Q: How does a binder cover a surface where greasy patches, charged side chains and exposed backbone lie side by side? The target is FabZ, the 3-hydroxyacyl-[acyl-carrier-protein] dehydratase of Nocardia, and the design is a 90-residue minibinder.

Target sequence: MTTPIELLPHRWPLLLLDRVAQVRPGENLHGYLRIKADDPWYADEFPCYLILESWLQAAGVLARWGSDDPDAALLVGRLHDVRLIRPAFAGETVVHRVDIVKAAAGAAICAGVSTVAGEPILQIGQAVVSLRGGTR

Starting binder: KKFREIRIDVDIYNAEVAINFILLLLFALPMAFAQKDKGGQKNIELVRELARDHHFDFSGVKFRINIRTPDGTVRAHNDKGRIRFEREER

Computed backbone of the complex, before any changes:
Amino acid sequence: MTTPIELLPHRWPLLLLDRVAQVRPGENLHGYLRIKADDPWYADEFPCYLILESWLQAAGVLARWGSDDPDAALLVGRLHDVRLIRPAFAGETVVHRVDIVKAAAGAAICAGVSTVAGEPILQIGQAVVSLRGGTR
Amino acid sequence: KKFREIRIDVDIYNAEVAINFILLLLFALPMAFAQKDKGGQKNIELVRELARDHHFDFSGVKFRINIRTPDGTVRAHNDKGRIRFEREER
Repeated sequence: MTTPIELLPHRWPLLLLDRVAQVRPGENLHGYLRIKADDPWYADEFPCYLILESWLQAAGVLARWGSDDPDAALLVGRLHDVRLIRPAFAGETVVHRVDIVKAAAGAAICAGVSTVAGEPILQIGQAVVSLRGGTR
Repeated sequence: KKFREIRIDVDIYNAEVAINFILLLLFALPMAFAQKDKGGQKNIELVRELARDHHFDFSGVKFRINIRTPDGTVRAHNDKGRIRFEREER
């Protein structure tokens, strides 16, 4: 499995995604994050807003998959109907599902969910994202 | 019972400012949550340290964040690089 996480500009501790799998380019993927007690963001929980960030990083991998411009920036214009259901805890694995609902002209509308053991902990109704060329 | 669902909407009005959306979320969301949460204060400090280390600048970004909780609504926006919070109790 190629490590498409290197397609993201993020580095530890800002990189909140261990791997992706089941990638269907232009359609969907799954992303994975194991929660560890020694994570710098972890006190007594892994916060909901960082679960959202992790999901967005997975969306970034999907959007950049097969891109000709490795320096293209991923821009977010809108997040709507985002439900932060609960935080995650050490020992849990967060599984993201990201779907591209519609794509046009360098932009995409994404949606999805994050789960722990099949239980939803985050839902995203709409994330509008786009790629902007890094040379510009 | 201890974990209460929160709903969030984020709008970014001037997409021409080329910053990583992660930067915006890393600054705006932790600051909004930290108004209510001791663990959030630690995370705000880490975000600030990372912002200095990576020279993040969102001063030109126009955004609005609405956070709806069972206790009320918190709204945040960027005022020339200063994050402003408005709290409305239910």

A: It has to bury nonpolar surface without stranding polar groups. This design lays its first strand along the target's Gly77 to Leu84 and sets two helices against the region around the target's Trp41, Tyr49 and Glu53. Every structure and outcome here is computed, with nothing measured. Each trial mutates the binder and is compared with the incumbent, the best design so far.

Q: What does I6V+L25R do? Ile6 rests on target Leu84 and pairs with its backbone, while Leu25 grazes target Leu79.

A: It ranks level with the incumbent, which stays. Val6 keeps both interactions and Arg25 finds no steady partner, so little seems to be gained or lost.

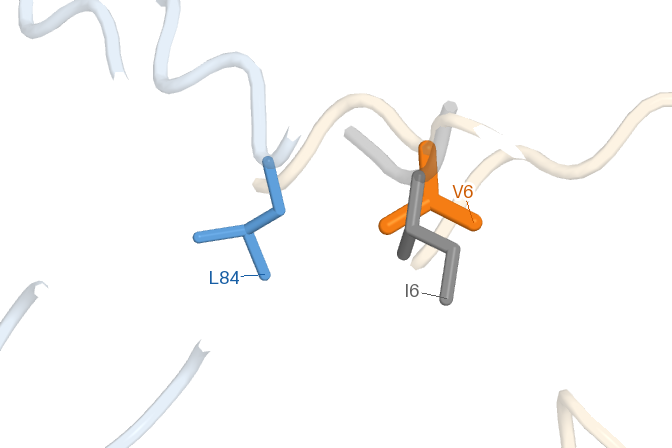
I6V beside target Leu84, with the old side chain gray, the new one orange and target residues blue. Dashes in these pictures mark polar contacts in a single prediction; only those that persist from model to model count as bonds in the text.

Q: And I6M+I12H? Ile6 lies on target Leu84, and Ile12 sits against target Gly77, sharing a backbone hydrogen bond.

A: This pair ranks worse. Met6 preserves the old contacts, but His12 loses its hold. Fraying at that end of the strand is a plausible cause.

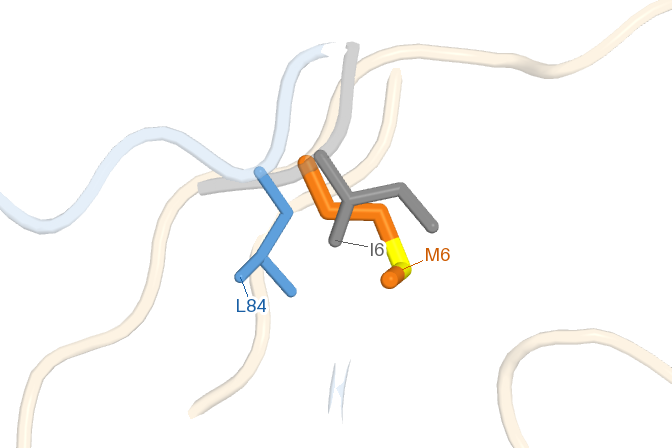
I6M with target Leu84.

Q: In I8Y+I22V+L25I, Ile8 starts out paired with target Val82 and touching Leu84, Ile22 leans on target Glu53, and Leu25 skims target Leu79. What happens?

A: The variant is inferior by the score. Tyr8 keeps the backbone bond but lies against target Leu52 and Val82. Val22 loses contact, and Ile25 only brushes target Glu53. A bulky ring and a shortened helix side chain could each spoil the fit.

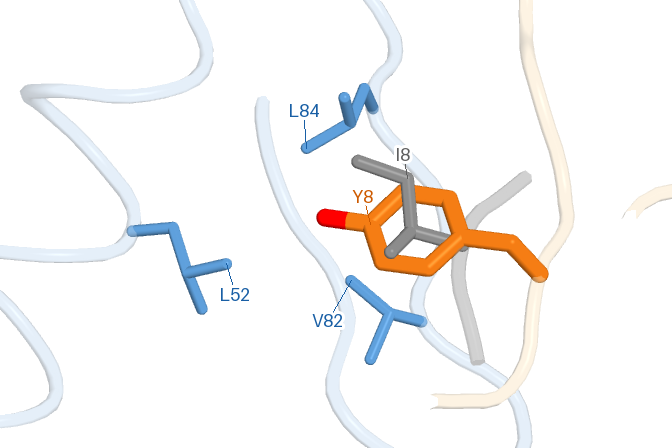
I8Y among target Leu52, Val82 and Leu84.

Q: What about I6F+A15E+K42L? Ile6 contacts target Leu84, Ala15's backbone bonds to target Arg132, and Lys42 bonds to the backbone of target Pro40.

A: It ranks worse. Phe6 holds on, but Glu15 and Leu42 have no lasting contacts. The binder shifts, and its Asn43 and Leu46 leave target Trp41. Leucine cannot supply lysine's side-chain hydrogen bond, which may contribute.

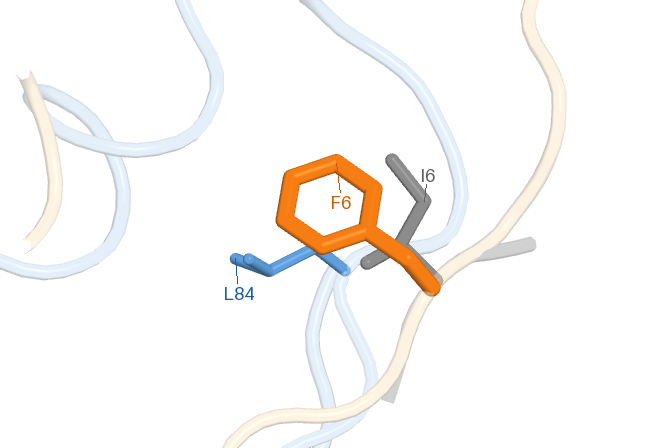
I6F with target Leu84.

Q: How does D9T+V10E+L26H fare? Asp9 touches target His80 and bonds to the backbone of Asp81. Val10 pairs with and rests on target Leu79, and Leu26 just reaches target Leu50.

A: Far worse, and the prediction settles on no reliable arrangement. New contacts cannot be read, though placing polar groups against leucines is probably costly.

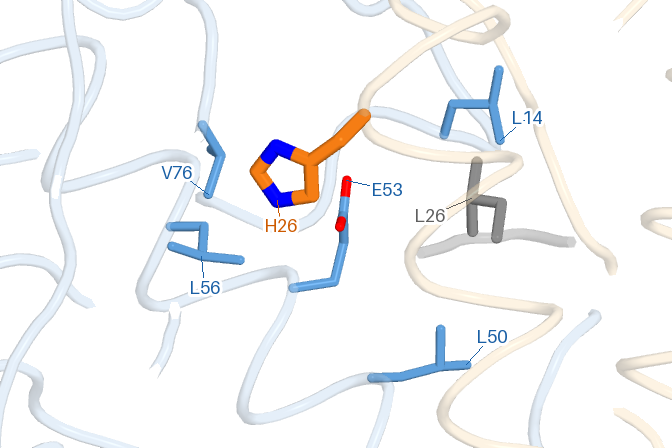
L26H, overlaid on the earlier pose, with target Leu14, Leu50, Glu53, Leu56 and Val76.

Q: Take E16Q+V47L. Glu16's backbone bonds to target Arg132, and Val47 lies against target Trp41.

A: The ranking is essentially unchanged, so the incumbent remains. Gln16 merely grazes target Leu75, while Leu47 still covers the tryptophan. The loop's hydrogen bond appears dispensable.

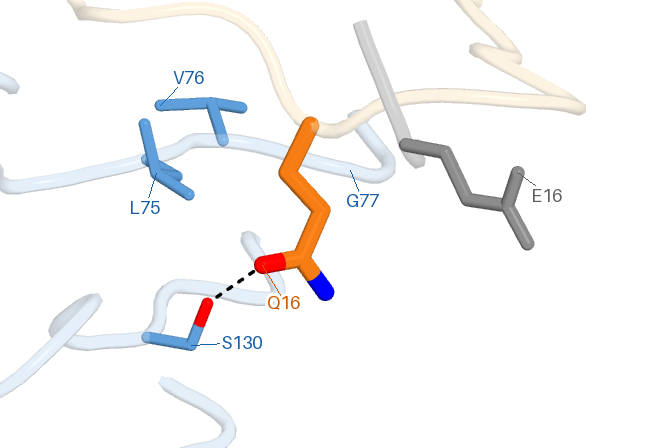
E16Q, with the old binder overlaid on the new pose, near target Leu75, Val76, Gly77 and Ser130.

Q: What of D9N+F21W? Asp9 meets target His80 and the Asp81 backbone, and Phe21 rests on target Val76.

A: They about tie with the incumbent and are not kept. Asn9 reproduces both contacts, suggesting the charge is unnecessary. Trp21 finds another greasy partner in target Leu14.

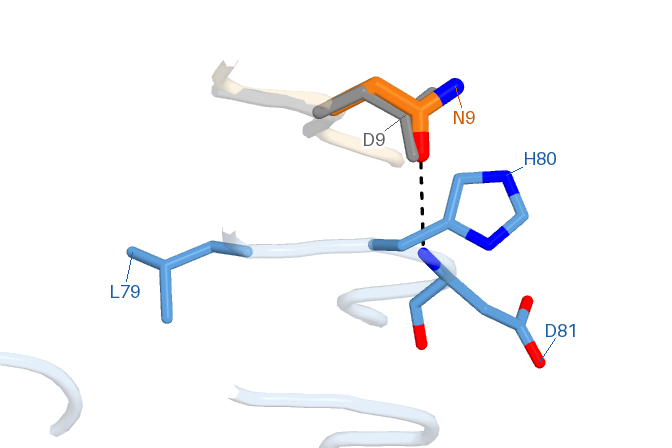
D9N beside target Leu79, His80 and Asp81.

Q: And D9E+I12L, where Asp9 has those same partners and Ile12 pairs with target Gly77?

A: By the score, that is inferior. Leu12 retains its contacts, while Glu9 touches target His80 but loses the bond to Asp81. The extra methylene may misplace the polar group, or leucine may suit the strand less than a beta-branched residue does.

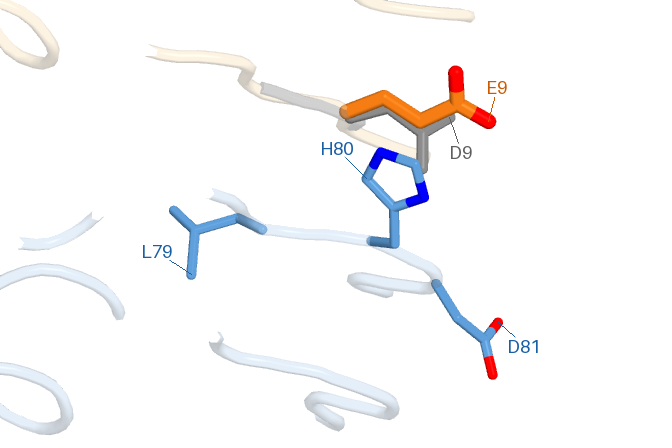
D9E beside target Leu79, His80 and Asp81.

Q: What follows from I12Y+L50M? Ile12 sits on target Gly77, and binder Leu50 covers target Pro13, Leu14 and Trp41.

A: The design ranks worse. Met50 covers the same patch, but Tyr12 loses the backbone bond and only skims target Gly77 and Arg78. As with histidine, a ring here seems to disturb the pairing.

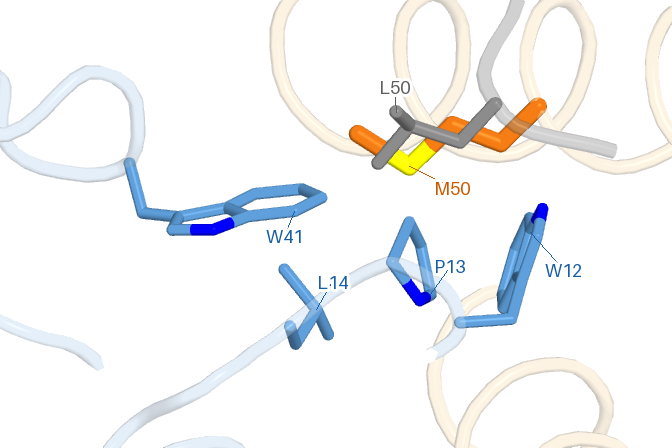
L50M against target Trp12, Pro13, Leu14 and Trp41.

Q: Consider I6V+V17D+I22D. Ile6 lies on target Leu84, Val17 has no steady partner, and Ile22 leans on target Glu53.

A: This is superior by the score and becomes the incumbent. Val6 keeps its contacts, and Asp17 still has none. Asp22 hydrogen-bonds to target His10, although it sits near the like charge of Glu53. That bond may explain the gain, but no mutation is isolated.

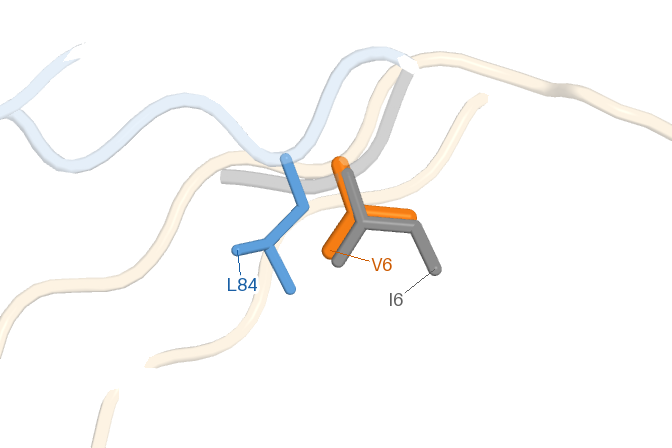
I6V with target Leu84.

Q: What does D22T+L25R do? Asp22 bonds to target His10 close to Glu53, and Leu25 lightly touches target Leu56 and Leu79.

A: It ranks better, and both mutations are carried forward. Thr22 nestles against target His10 and Glu53, hydrogen-bonding to both. Arg25 forms a salt bridge with that glutamate, lies along target Leu56 and bonds to the Val76 backbone. Repulsion apparently gives way to complementary pairing. Arg25 found no partner alongside Ile22, so its value probably depends on its neighbors.

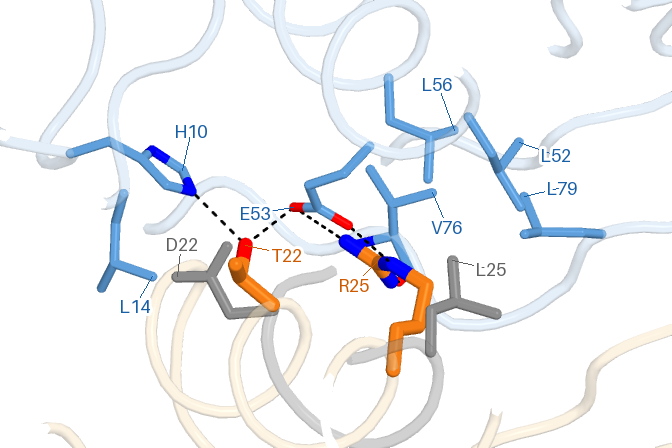
D22T+L25R among target His10, Leu14, Leu52, Glu53, Leu56, Val76 and Leu79.

Q: How about I8E+I19V? Ile8 pairs with target Val82 and touches both it and Leu84. Ile19 covers target Pro9, His10 and Leu14.

A: The result ranks far worse. Glu8 loses its contacts, Val19 no longer reaches target Leu14, and the binder moves. A carboxylate likely suits that greasy stretch poorly, though the shorter valine may share the blame.

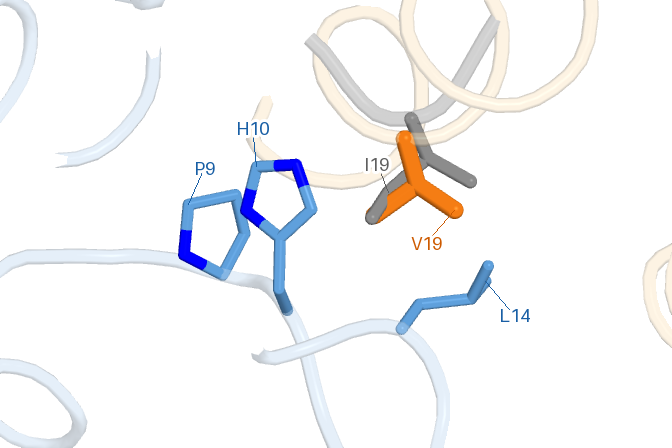
I19V with target Pro9, His10 and Leu14.

Q: And V6I+D11Q+I19V? Val6 pairs with target Leu84, Asp11 has a salt bridge to target Arg78 and a hydrogen bond to His80, and Ile19 spans target Pro9, His10 and Leu14.

A: It is far inferior by the score. Ile6 keeps the pairing, Gln11 loses both polar links, and Val19 again falls short of target Leu14. Isoleucine and valine looked interchangeable at position 6, so suspicion falls on the other mutations.

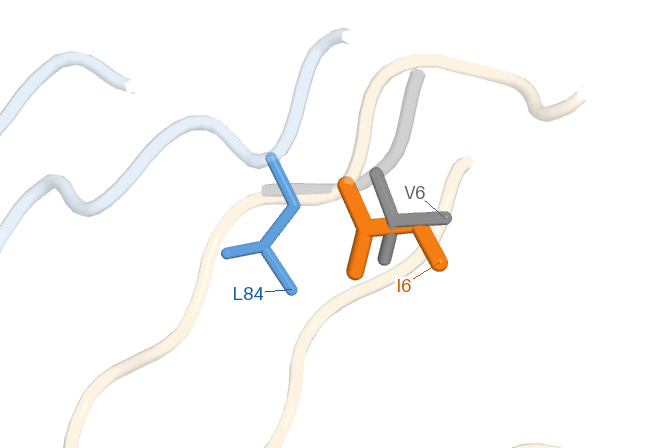
V6I with target Leu84.

Q: In E5L+L23Q, Glu5 begins with a salt bridge to target Arg83 and contact with Ile85, and Leu23 rests on target Leu14. What results?

A: A much worse ranking. Neither new residue keeps a steady contact, and binder Ile19 also leaves target Leu14. Removing a charge beside arginine and adding an amide beside leucine could both hurt.

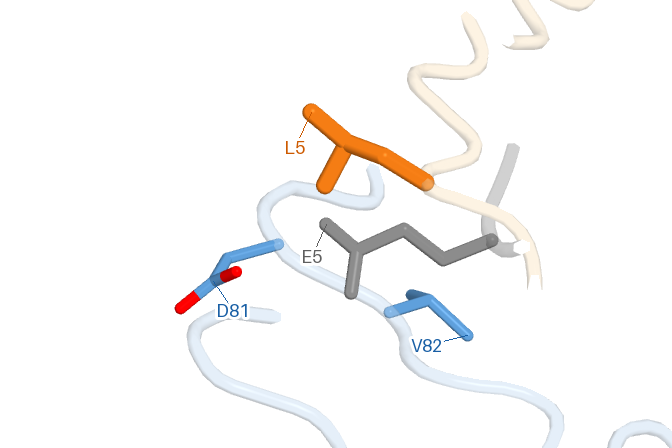
E5L, with the old binder overlaid on the new pose, near target Asp81 and Val82.

Q: What about A18K+L46Y? Ala18 fits against target Pro9 and Leu74, pairing with the latter's backbone. Leu46 covers target Pro40 and Trp41.

A: These rank far below the incumbent. Tyr46 keeps its partners, but Lys18 has none, and binder Thr22 loses target Glu53. Lysine may be too large for the spot, dislodging the start of the helix.

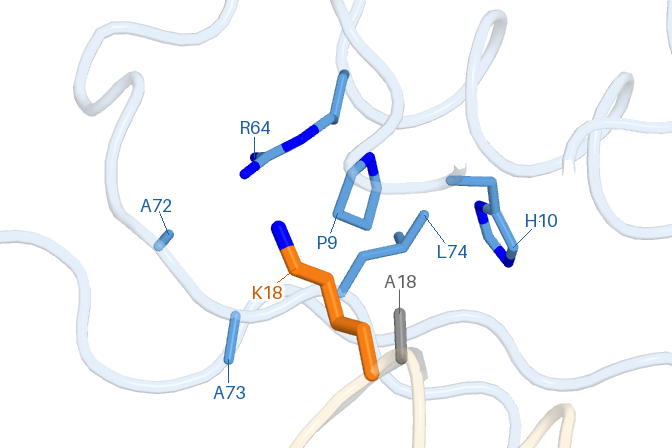
A18K near target Pro9, His10, Arg64, Ala72, Ala73 and Leu74.

Q: How does E16L+D37V compare? Glu16 grazes target Ala73, Leu75 and Arg132. Asp37 bonds to target Tyr49 near the like-charged Glu45.

A: It scores about evenly, leaving the incumbent in place. Leu16 stays peripheral, and Val37 settles on target Pro47 and Tyr49. New packing and relieved repulsion may offset the hydrogen bonds to that tyrosine lost at binder positions 37 and 43.

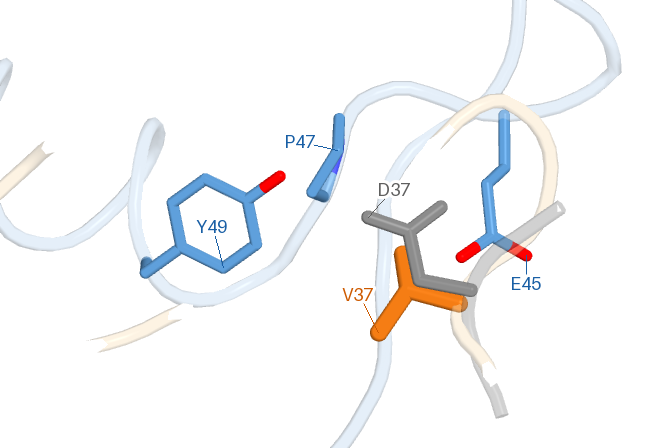
D37V with target Glu45, Pro47 and Tyr49.

Q: And F3W+I12L+N43W? Phe3 lies among target Cys48, Ile85, Arg86 and Pro87. Ile12 pairs with target Gly77, and Asn43 touches target Trp41 and bonds to Tyr49.

A: The combination ranks far worse. Trp3 moves onto target Cys48, Tyr49 and Leu84, while Trp43 reaches target Leu14, Leu16, Trp41 and Leu50. Leu12 touches the glycine but loses its backbone bond. The pose shifts, so the large rings perhaps gain contact at the expense of the overall fit.

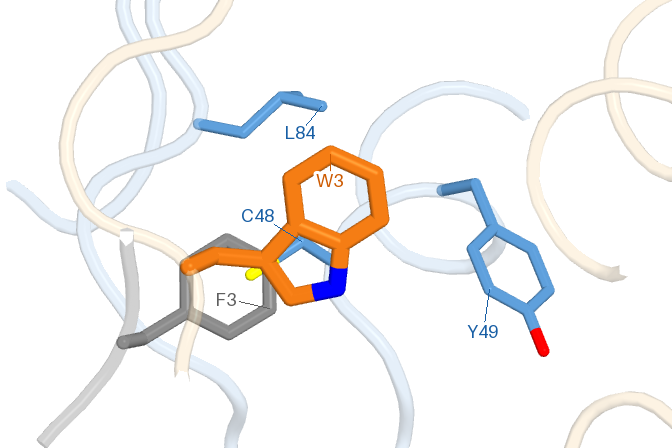
F3W, with the old binder overlaid on the new pose, beside target Cys48, Tyr49 and Leu84.

Q: What happens with L26A+L46E? Leu26 sits among target Trp41, Tyr49, Leu50 and Glu53, and Leu46 lies on target Pro40 and Trp41.

A: By the score it is greatly inferior. Ala26 loses contact, and Glu46 hardly reaches the proline. The binder shifts, pulling its Ala18 off target Pro9 and Leu74. Both mutations strip nonpolar cover from target Trp41, a likely reason.

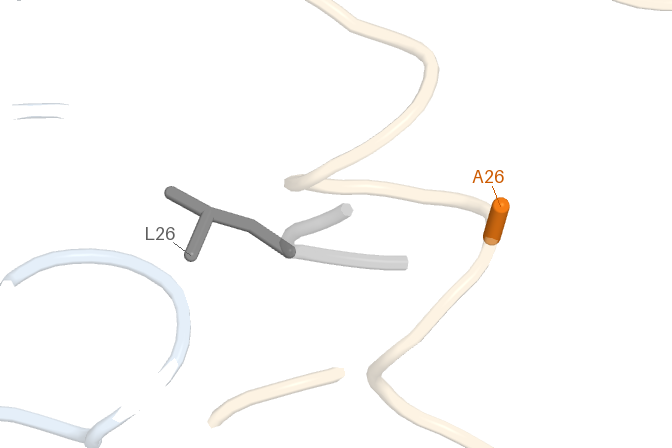
L26A, with the old binder overlaid on the new pose and no target residue near enough to draw.

Q: Which design is best overall?

A: The one carrying I6V+V17D+I22T+L25R relative to the start. It ranks far better than the starting binder, and its interface is predicted with confidence.

Final binder: KKFREVRIDVDIYNAEDAINFTLLRLFALPMAFAQKDKGGQKNIELVRELARDHHFDFSGVKFRINIRTPDGTVRAHNDKGRIRFEREER

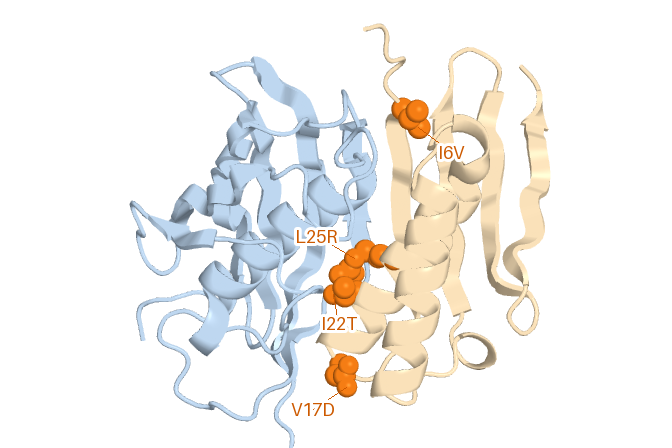
The whole final complex, with the target pale blue, the binder pale orange and side chains that differ from the start as orange spheres.

Q: So what does this target want from a binder?

A: Mutations came in groups, so single positions are judged by inference. The predictions favor a strand whose Val6, Ile8, Val10 and Ile12 pair with target Leu84, Val82, Leu79 and Gly77, using nonpolar, beta-branched side chains. Between and beside these, they favor binder Glu5 and Asp11 facing target Arg83 and Arg78, and a short aspartate or asparagine at position 9.

On the first helix, they favor a small Ala18, then Ile19 and Leu23 reaching target Leu14. The polar site at target His10 and Glu53 is best met by binder Thr22 together with Arg25. Binder Leu26, Leu46, Val47 and Leu50 supply nonpolar cover for target Trp41, while loop positions 16 and 37 appear tolerant.

The predictions disfavor charges on the greasy patches, losing the acids opposite the arginines, trimming positions 19 or 26, and adding bulk at 3, 8, 12, 18 or 43.